Student: What is the target?

Tutor: It is a response regulator from Telluribacter, or possibly one domain of it. Every structure and binding outcome we discuss comes from computation, not experiment.

Student: Here is the target sequence: MIKNLLIIDDDPHSVELTEHVVRDYQFAEKIKVLANGREGLSYFNLLATEPNVPAPELVILDLYMPIMNGWEFLDAFSIRYRDRFPQTCFCLLSASKSPEDKLKSLSYSCVIYLINKPIAARHLGFLEKFLQSRSQLFLNTGEKWE

And here is the starting design, an 80-residue minibinder: GLEEEEKKLLNLLKPYFSKKQQKILLNIFKKQSSEDQSEYAIRSLAYYLSQPKKKTSKERFSELVSAALKFIEAYKKSKQ

Folding the sequences together gives this model.
């Protein structure tokens, strides 16, 4: 169970479904919801100035949003905050399959998964496995990494 | 073909990994039997290289990810 999950998604129905799956899985202790990328950047600015406020371990980020979409947010986050929050990982939500979106998502080192909506328990299983293993990918090969 | 994609990938891995580590990574990529497993392996590598000690430029990171995907695809095709 992670401690802090951030959801950035403008669609109240999508947020309700995501929160339900997250709570049913018992994936996170605390869930914060923001409605667009601009709110997302404002929140990370607050985190950067308030060192006692814990940063989210995972952000579930919708790609299609008004005001500032998910890609615009990722570009700004990568420039302004990535170095300050190296442990914050992103899971992107997309309404449709797009090979172009998958390829683009791979250019962001902070992105660990791209999911086609709706989010489900199997996706949380993948995210949990990734977050638990992080930089230990190679320890389970059966060969000495060093 | 497969040999060319392997060579490209190894050249991009060389600055960051020993020859032994490069072989382990190739074997991990060869064992990917599904799209999700391939994505997991590539994103885990990407995450590892993005940590402060490793510091890889966005351009080099994108090249490495692209080369890994091309290698995985070439390997799967060679076994069909």
């Amino acid at each position: 169970m992670i401690k802090n999950l951030l959801i950035i998604d403008d669609d109240p129905h999508s947020v309700e479904l995501t929160e339900h799956v997250v709570r049913d899985y018992q994936f996170a202790e605390k869930i914060k919801v923001l409605a667009n990328g601009r709110e997302g950047l404002s929140y990370f600015n607050l985190l950067a100035t308030e060192p006692n406020v814990p940063a989210p371990e995972l952000v579930i980020l919708d790609l299609y949003m008004p005001i500032m979409n998910g890609w615009e947010f990722l570009d700004a986050f990568s420039i302004r905050y990535r170095d300050r929050f190296p442990q914050t990982c992103f899971c992107l939500l997309s309404a449709s399959k797009s090979p172009e979106d998958k390829l683009k998502s791979l250019s962001y080192s902070c992105v660990i998964y791209l999911i086609n909506k709706p989010i489900a328990a199997r996706h949380l299983g993948f995210l949990e496995k990734f977050l638990q293993s992080r930089s230990q990918l190679f320890l389970n090969t059966g060969e000495k990494w060093e | 073909g497969l040999e060319e994609e392997e060579k490209k990938l190894l050249n991009l891995l060389k600055p960051y990994f020993s020859k032994k580590q490069q072989k382990i990574l190739l074997n991990i990529f060869k064992k990917q039997s599904s799209e999700d497993q391939s994505e997991y392996a590539i994103r885990s590598l990407a995450y590892y290289l993005s940590q402060p000690k490793k510091k890889t430029s966005k351009e080099r990171f994108s090249e490495l990810v692209s080369a890994a995907l091309k290698f995985i695809e070439a390997y799967k095709k060679s076994k069909q």

Where does it sit?

Tutor: The binder's third helix lies across the target's strand residues Cys89 and Tyr113, between a helix bearing Lys102 and Leu106 and another bearing Phe126 and Phe130. Its second helix meets the target's tail, out to Trp145. The best design so far serves as the parent sequence for each variant.

Student: What is the net effect on predicted binding of R43M/S62Q?

Tutor: A net loss. The binder's Arg43 hydrogen-bonds to target Ser105 and the Val111 backbone while lying against Leu106, Val111 and Ile112; its Ser62 only grazes target Ser107. Methionine cannot donate those bonds, but the variant has no reliable pose, and either mutation could be responsible.

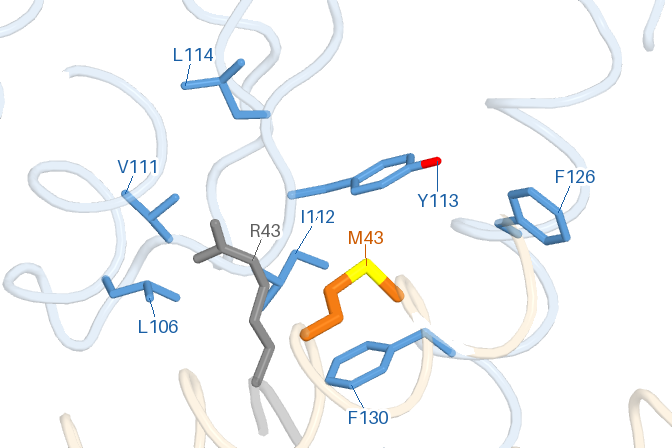
R43M near target Leu106, Val111 and Ile112, with the old side chain gray, the new one orange and target residues blue. The close-ups each come from a single predicted structure, whose polar contacts are dashed; the text counts only contacts that most of the models share.

Student: Does predicted binding survive A46K intact?

Tutor: No, it weakens. The binder's Ala46 just brushes target Ser109. Lysine adds length and charge there, but the model cannot place this variant with confidence, so the cause is unclear.

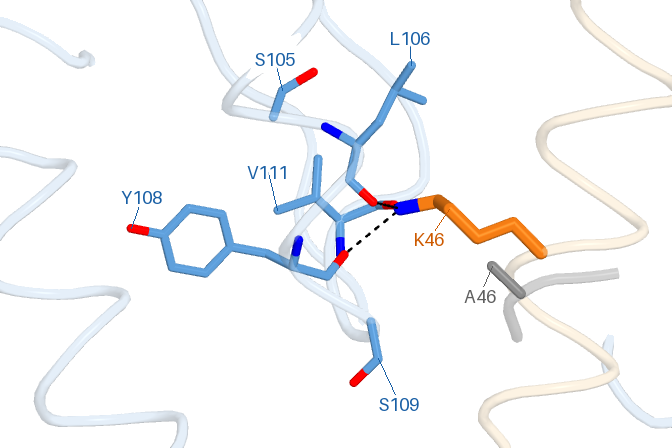
A46K beside target Leu106, Tyr108 and Ser109.

Student: Does R43A compromise recognition of the target?

Tutor: Yes, recognition is predicted to suffer, again without a dependable pose. This time the binder's Arg43 changes alone. Alanine has neither its reach nor its hydrogen-bonding tip, which suggests that the contacts around target Ser105 and Val111 matter.

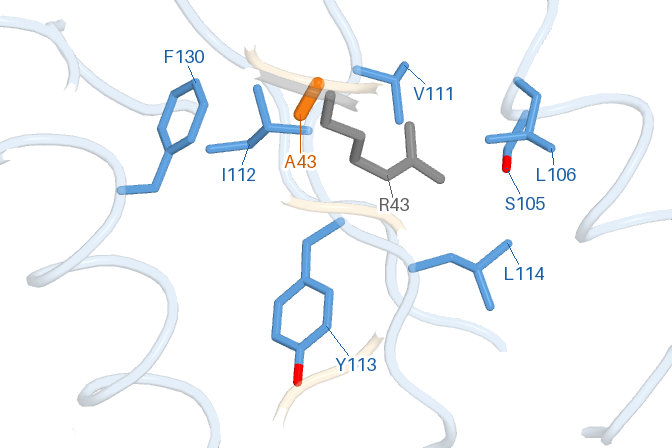
R43A near target Ser105, Val111 and Ile112.

Student: Does K20W/A41M/Y47D weaken the modelled interaction?

Tutor: Yes, it does, and no convincing pose emerges. In the parent sequence, Lys20 bonds to the backbone of target Lys144, Ala41 grazes target Leu137, and Tyr47 rests on target Cys89, Phe130 and Arg134. Trading that ring for a short, charged aspartate is plausibly costly, though the two bulkier replacements may contribute.

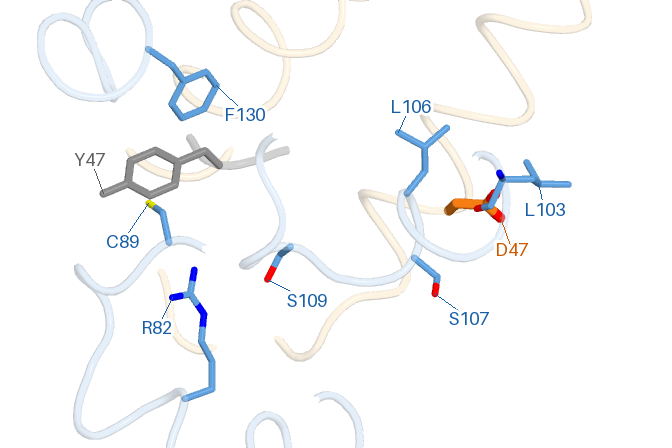
Y47D near target Arg82, Cys89 and Phe130, with the variant laid onto the earlier design's pose.

Student: What is the net effect of E39W/V65L?

Tutor: A predicted loss in binding. The binder's Glu39 forms a salt bridge with target Lys102, which tryptophan cannot keep. Its Val65 touches target Leu106, where leucine needs more room. With the pose uncertain, neither explanation is established.

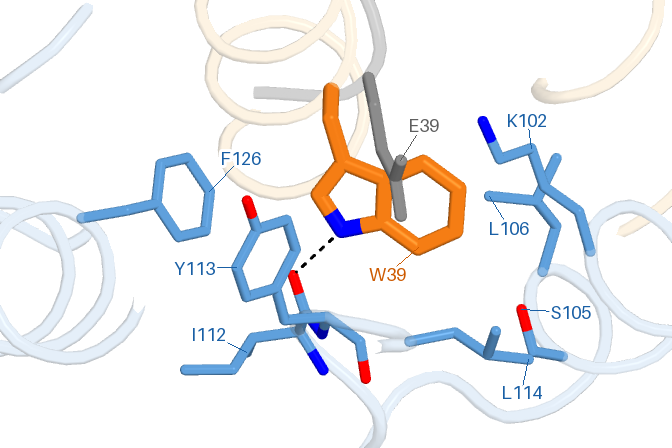
E39W near target Lys102, Tyr113 and Phe126.

Student: Does binding survive L25K/A41G/L45I intact?

Tutor: No, it is expected to weaken, and the placement is unreliable. The binder's Leu25 sits against target Phe138 and Trp145, while its Ala41 and Leu45 only skim the target. Lysine brings charge to an oily contact and glycine can loosen a helix, but the effects cannot be separated.

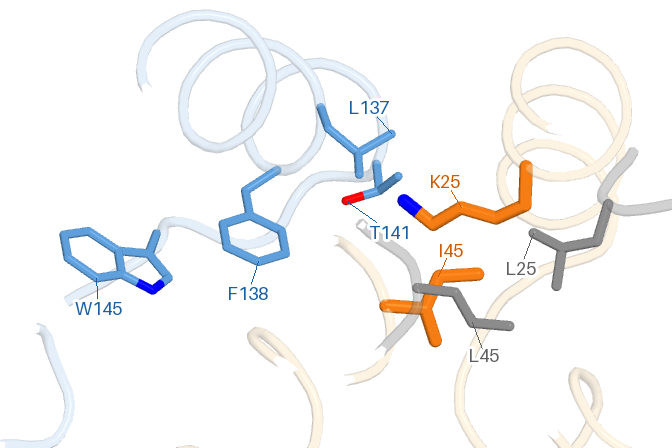
L25K and L45I near target Leu137, Phe138 and Trp145.

Student: Does E39P/Y47E/S50K compromise recognition?

Tutor: Yes, predicted recognition is poorer, with no trustworthy pose. Proline removes the binder's salt bridge to target Lys102 and may distort the helix. Glutamate replaces the binder's Tyr47 ring, and lysine puts positive charge where its Ser50 hydrogen-bonds to target Arg82. Any of these could hurt.

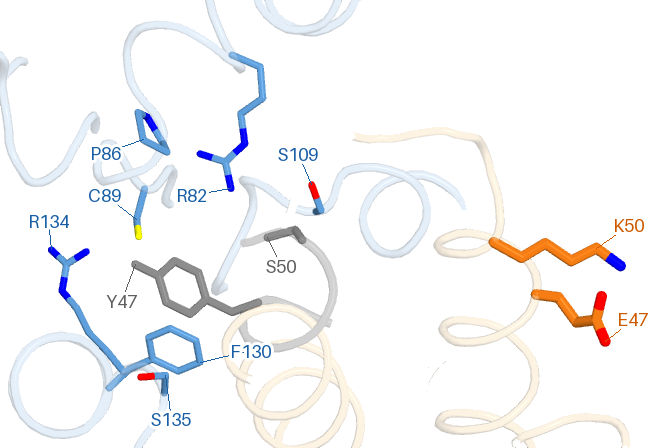
Y47E and S50K near target Arg82, Cys89 and Arg134, with the variant laid onto the earlier design's pose.

Student: Does Y47F/P52K weaken the interaction?

Tutor: No, the predicted interaction tightens, and this becomes the parent sequence. The binder's Phe47 gives up tyrosine's hydrogen bonds to target Gln87 and Arg134 but still rests on Cys89, Phe130 and Arg134, suggesting that the ring matters more than the hydroxyl. Binder position 52 has no lasting contact either way. Elsewhere, binder Lys58 gains a salt bridge to target Asp75, and binder Ser44 leaves target Leu137. Neither mutation can claim the gain alone.

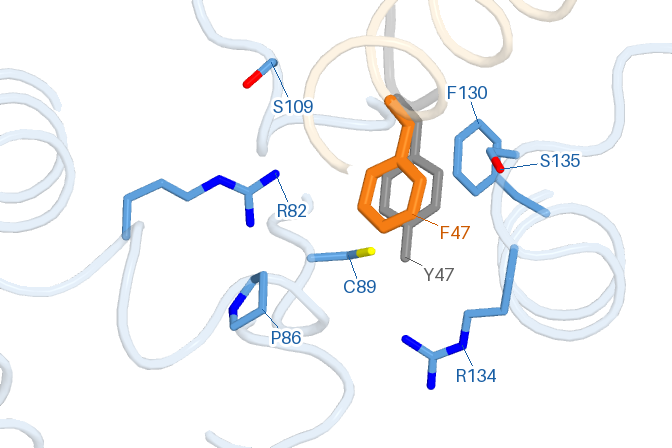
Y47F near target Cys89, Phe130 and Arg134.

Student: What is the net effect of Q22I/Y40F/S50G?

Tutor: A net gain in predicted binding, so all three carry forward. The binder's Phe40 loses the hydrogen bond to target Ser133, stays on Phe126 and Phe130, and also touches Lys129. Its Gly50 gives up the bond to target Arg82, and its position 22 stays clear of the target. Binder Arg43 adds contacts with target Phe130 and the Ser105 backbone. A nonpolar ring seems to suit the target's phenylalanines, but the credit cannot be divided.

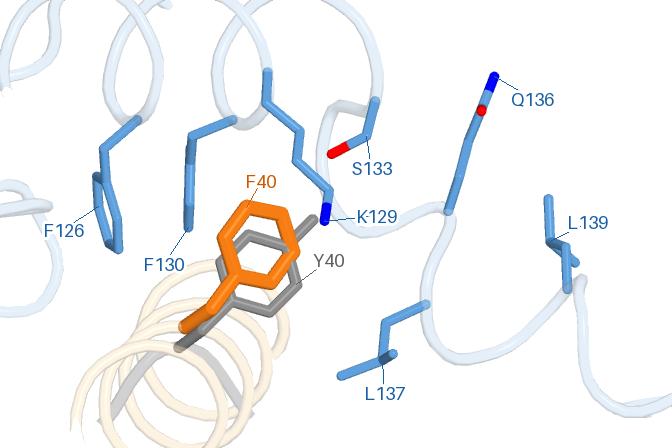
Y40F near target Phe126, Lys129, Phe130 and Ser133.

Student: Does binding survive Q32M intact?

Tutor: Yes, and the prediction improves greatly, making this the parent sequence. The binder's Gln32, in a loop, has no steady contact, whereas Met32 settles against target Phe126 and Lys129. Its flexible, nonpolar chain probably suits both the ring and the lysine's hydrocarbon stem. The pose also shifts: binder Gln21 and Ile24 leave target Trp145 for Leu137, so the benefit may extend beyond the methionine's own contacts.

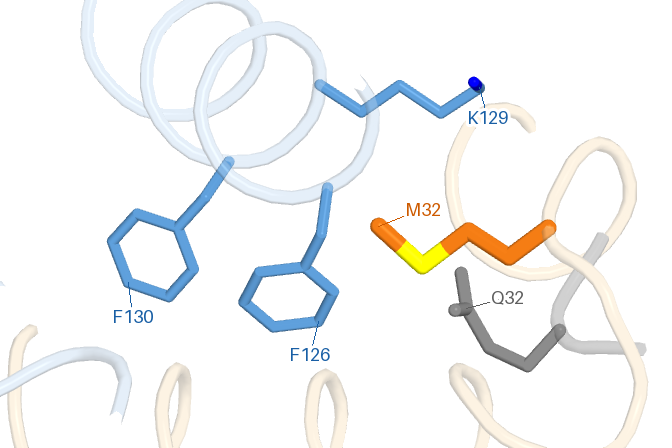
Q32M near target Phe126 and Lys129, with the old binder laid onto the new pose.

Student: Does R43Q compromise recognition?

Tutor: Yes, the model predicts poorer recognition. The binder's Gln43 keeps only the contact with target Ile112, losing Leu106 and the hydrogen bonds to Ser105 and Val111. Binder Asp36 also loses its salt bridge to target Arg122. Together with the methionine and alanine variants, this suggests that the position needs arginine's combination of length and hydrogen-bond donors.

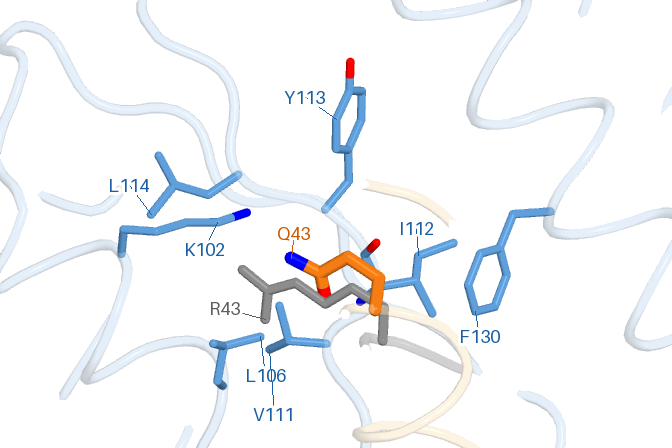
R43Q near target Leu106, Val111 and Ile112.

Student: Does A46K weaken the interaction in the present parent sequence?

Tutor: No, the predicted interaction is essentially unaffected, and alanine stays. The binder's Lys46 reaches target Ser107 and Ser109, while its Phe47 loses touch with target Cys110. Since the same mutation sets back the starting design, its cost evidently depends on the surrounding sequence or pose.

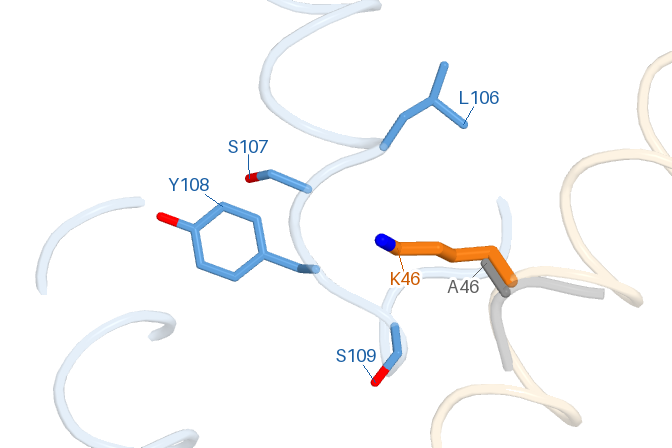
A46K beside target Ser107, Tyr108 and Ser109.

Student: What is the net effect of K20T?

Tutor: Essentially none on predicted binding, so lysine stays. The binder's Lys20 now only grazes target Asn140. Threonine lies against target Asn140 and Gly142, and binder Gln21 gains a bond to the target's Leu137 backbone. Extra contacts along this edge seem to add little.

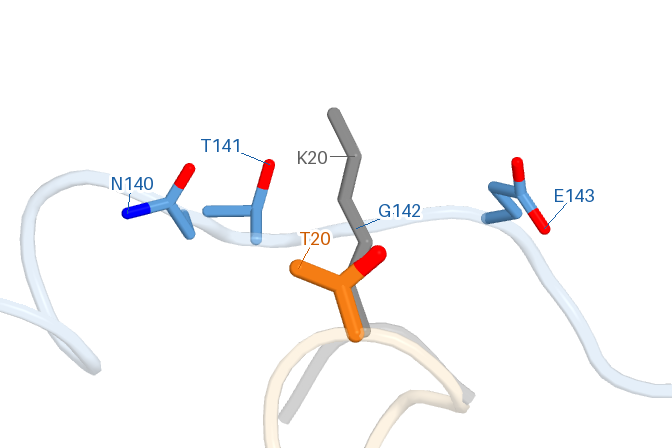
K20T near target Asn140, Thr141 and Gly142.

Student: Does binding survive N11D/L45A intact?

Tutor: No, predicted binding weakens sharply. Neither binder position holds a steady target contact before or after, so direct contacts do not explain it. Shrinking Leu45 might disturb the binder's own core. Elsewhere, binder Asp36 loses target Arg122, and binder Arg43 loses the target's Ser105 backbone while gaining Tyr113.

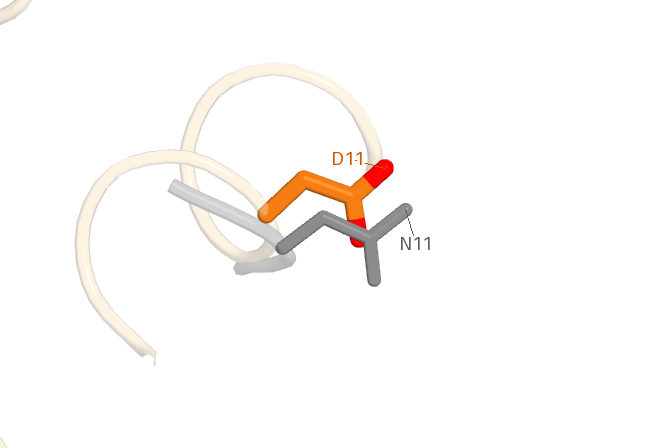
N11D, with no target residue near enough to be drawn.

Student: Does F40I compromise recognition?

Tutor: Yes, severely, according to the prediction. The binder's Phe40 spans target Phe126, Phe130 and Ser133, but isoleucine reaches only Phe126. The pose shifts, with binder Gln21 and Ile24 leaving target Leu137. Being hydrophobic appears insufficient here: a shorter, branched chain cannot cover the surface that a flat ring does.

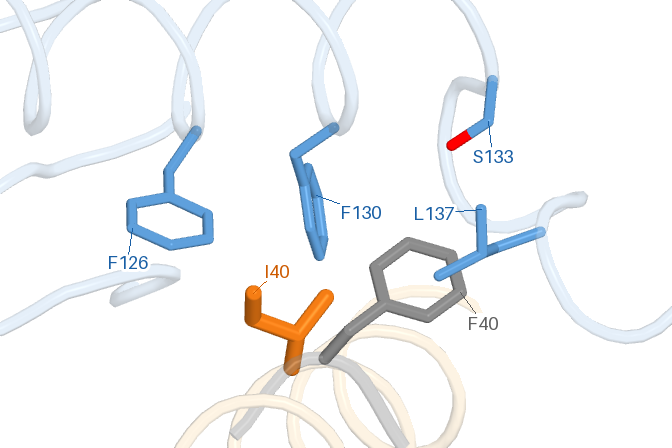
F40I near target Phe126, Phe130 and Ser133.

Student: Does L25G/F40Q weaken the interaction?

Tutor: Yes, the computed interaction is far weaker. The binder's Gln40 likewise keeps only target Phe126. Its Gly25 loses leucine's contact with target Leu137 and just brushes Phe138, and the pose moves. This fits the need for a ring at binder position 40, although the glycine may add damage of its own.

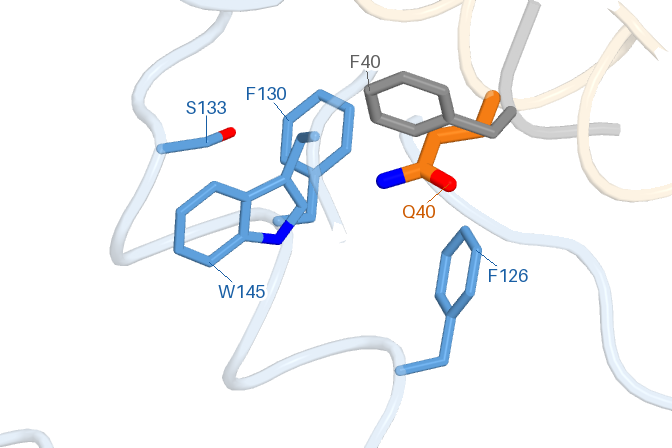
F40Q near target Phe126, Phe130 and Ser133.

Student: What is the net effect of Y16F/Y48F?

Tutor: A net loss in predicted binding. The binder's Phe48 still lies against target Arg134 and Leu137, but lacks tyrosine's hydrogen bonds to Ser133 and the Arg134 backbone. Binder position 16 has no stable target contact in either form. The missing hydroxyl at 48 is the likelier cause, though it is not isolated.

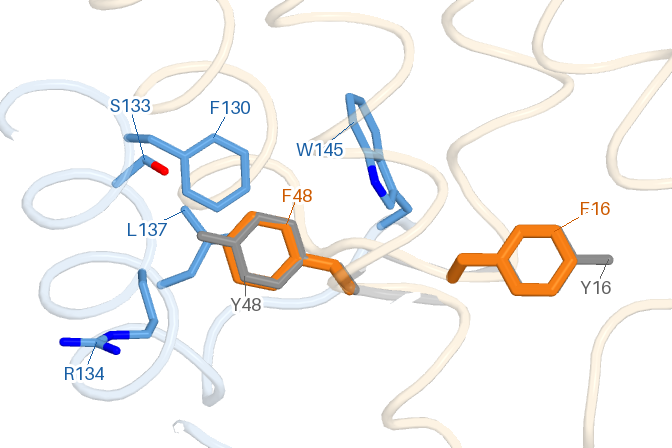
Y48F and Y16F, with target Ser133, Arg134 and Leu137 among the residues drawn.

Student: Which design comes out best overall?

Tutor: The one carrying Q22I/Q32M/Y40F/Y47F/S50G/P52K. It has a confidently modelled interface and is predicted to bind far better than the start.

Its sequence is: GLEEEEKKLLNLLKPYFSKKQIKILLNIFKKMSSEDQSEFAIRSLAFYLGQKKKKTSKERFSELVSAALKFIEAYKKSKQ

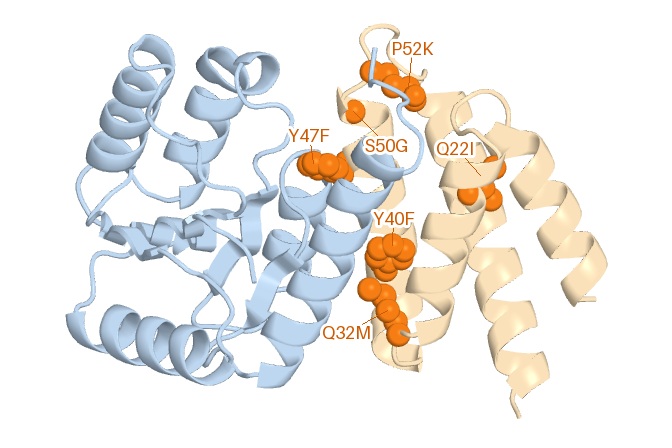
The whole final complex, with the target pale blue, the binder pale orange and side chains that differ from the start as orange spheres.

Student: So what does this target want from a binder?

Tutor: The predictions favor nonpolar cover for the target's Phe126 and Phe130: an aromatic ring at binder position 40, methionine at 32, and another ring at 47 that also reaches target Cys89. They favor arginine at binder position 43, bonding to target Ser105 and Val111, and probably tyrosine at 48, bonding to target Ser133 and Arg134.

With less direct evidence, they support keeping the binder's Asp36 and Glu39 opposite target Arg122 and Lys102, and its Leu25 against target Leu137.

They argue against shortening Arg43 or removing the ring at binder position 40. Acids at binder position 47 and alanine at 45 also look best avoided, though each appears only alongside other mutations.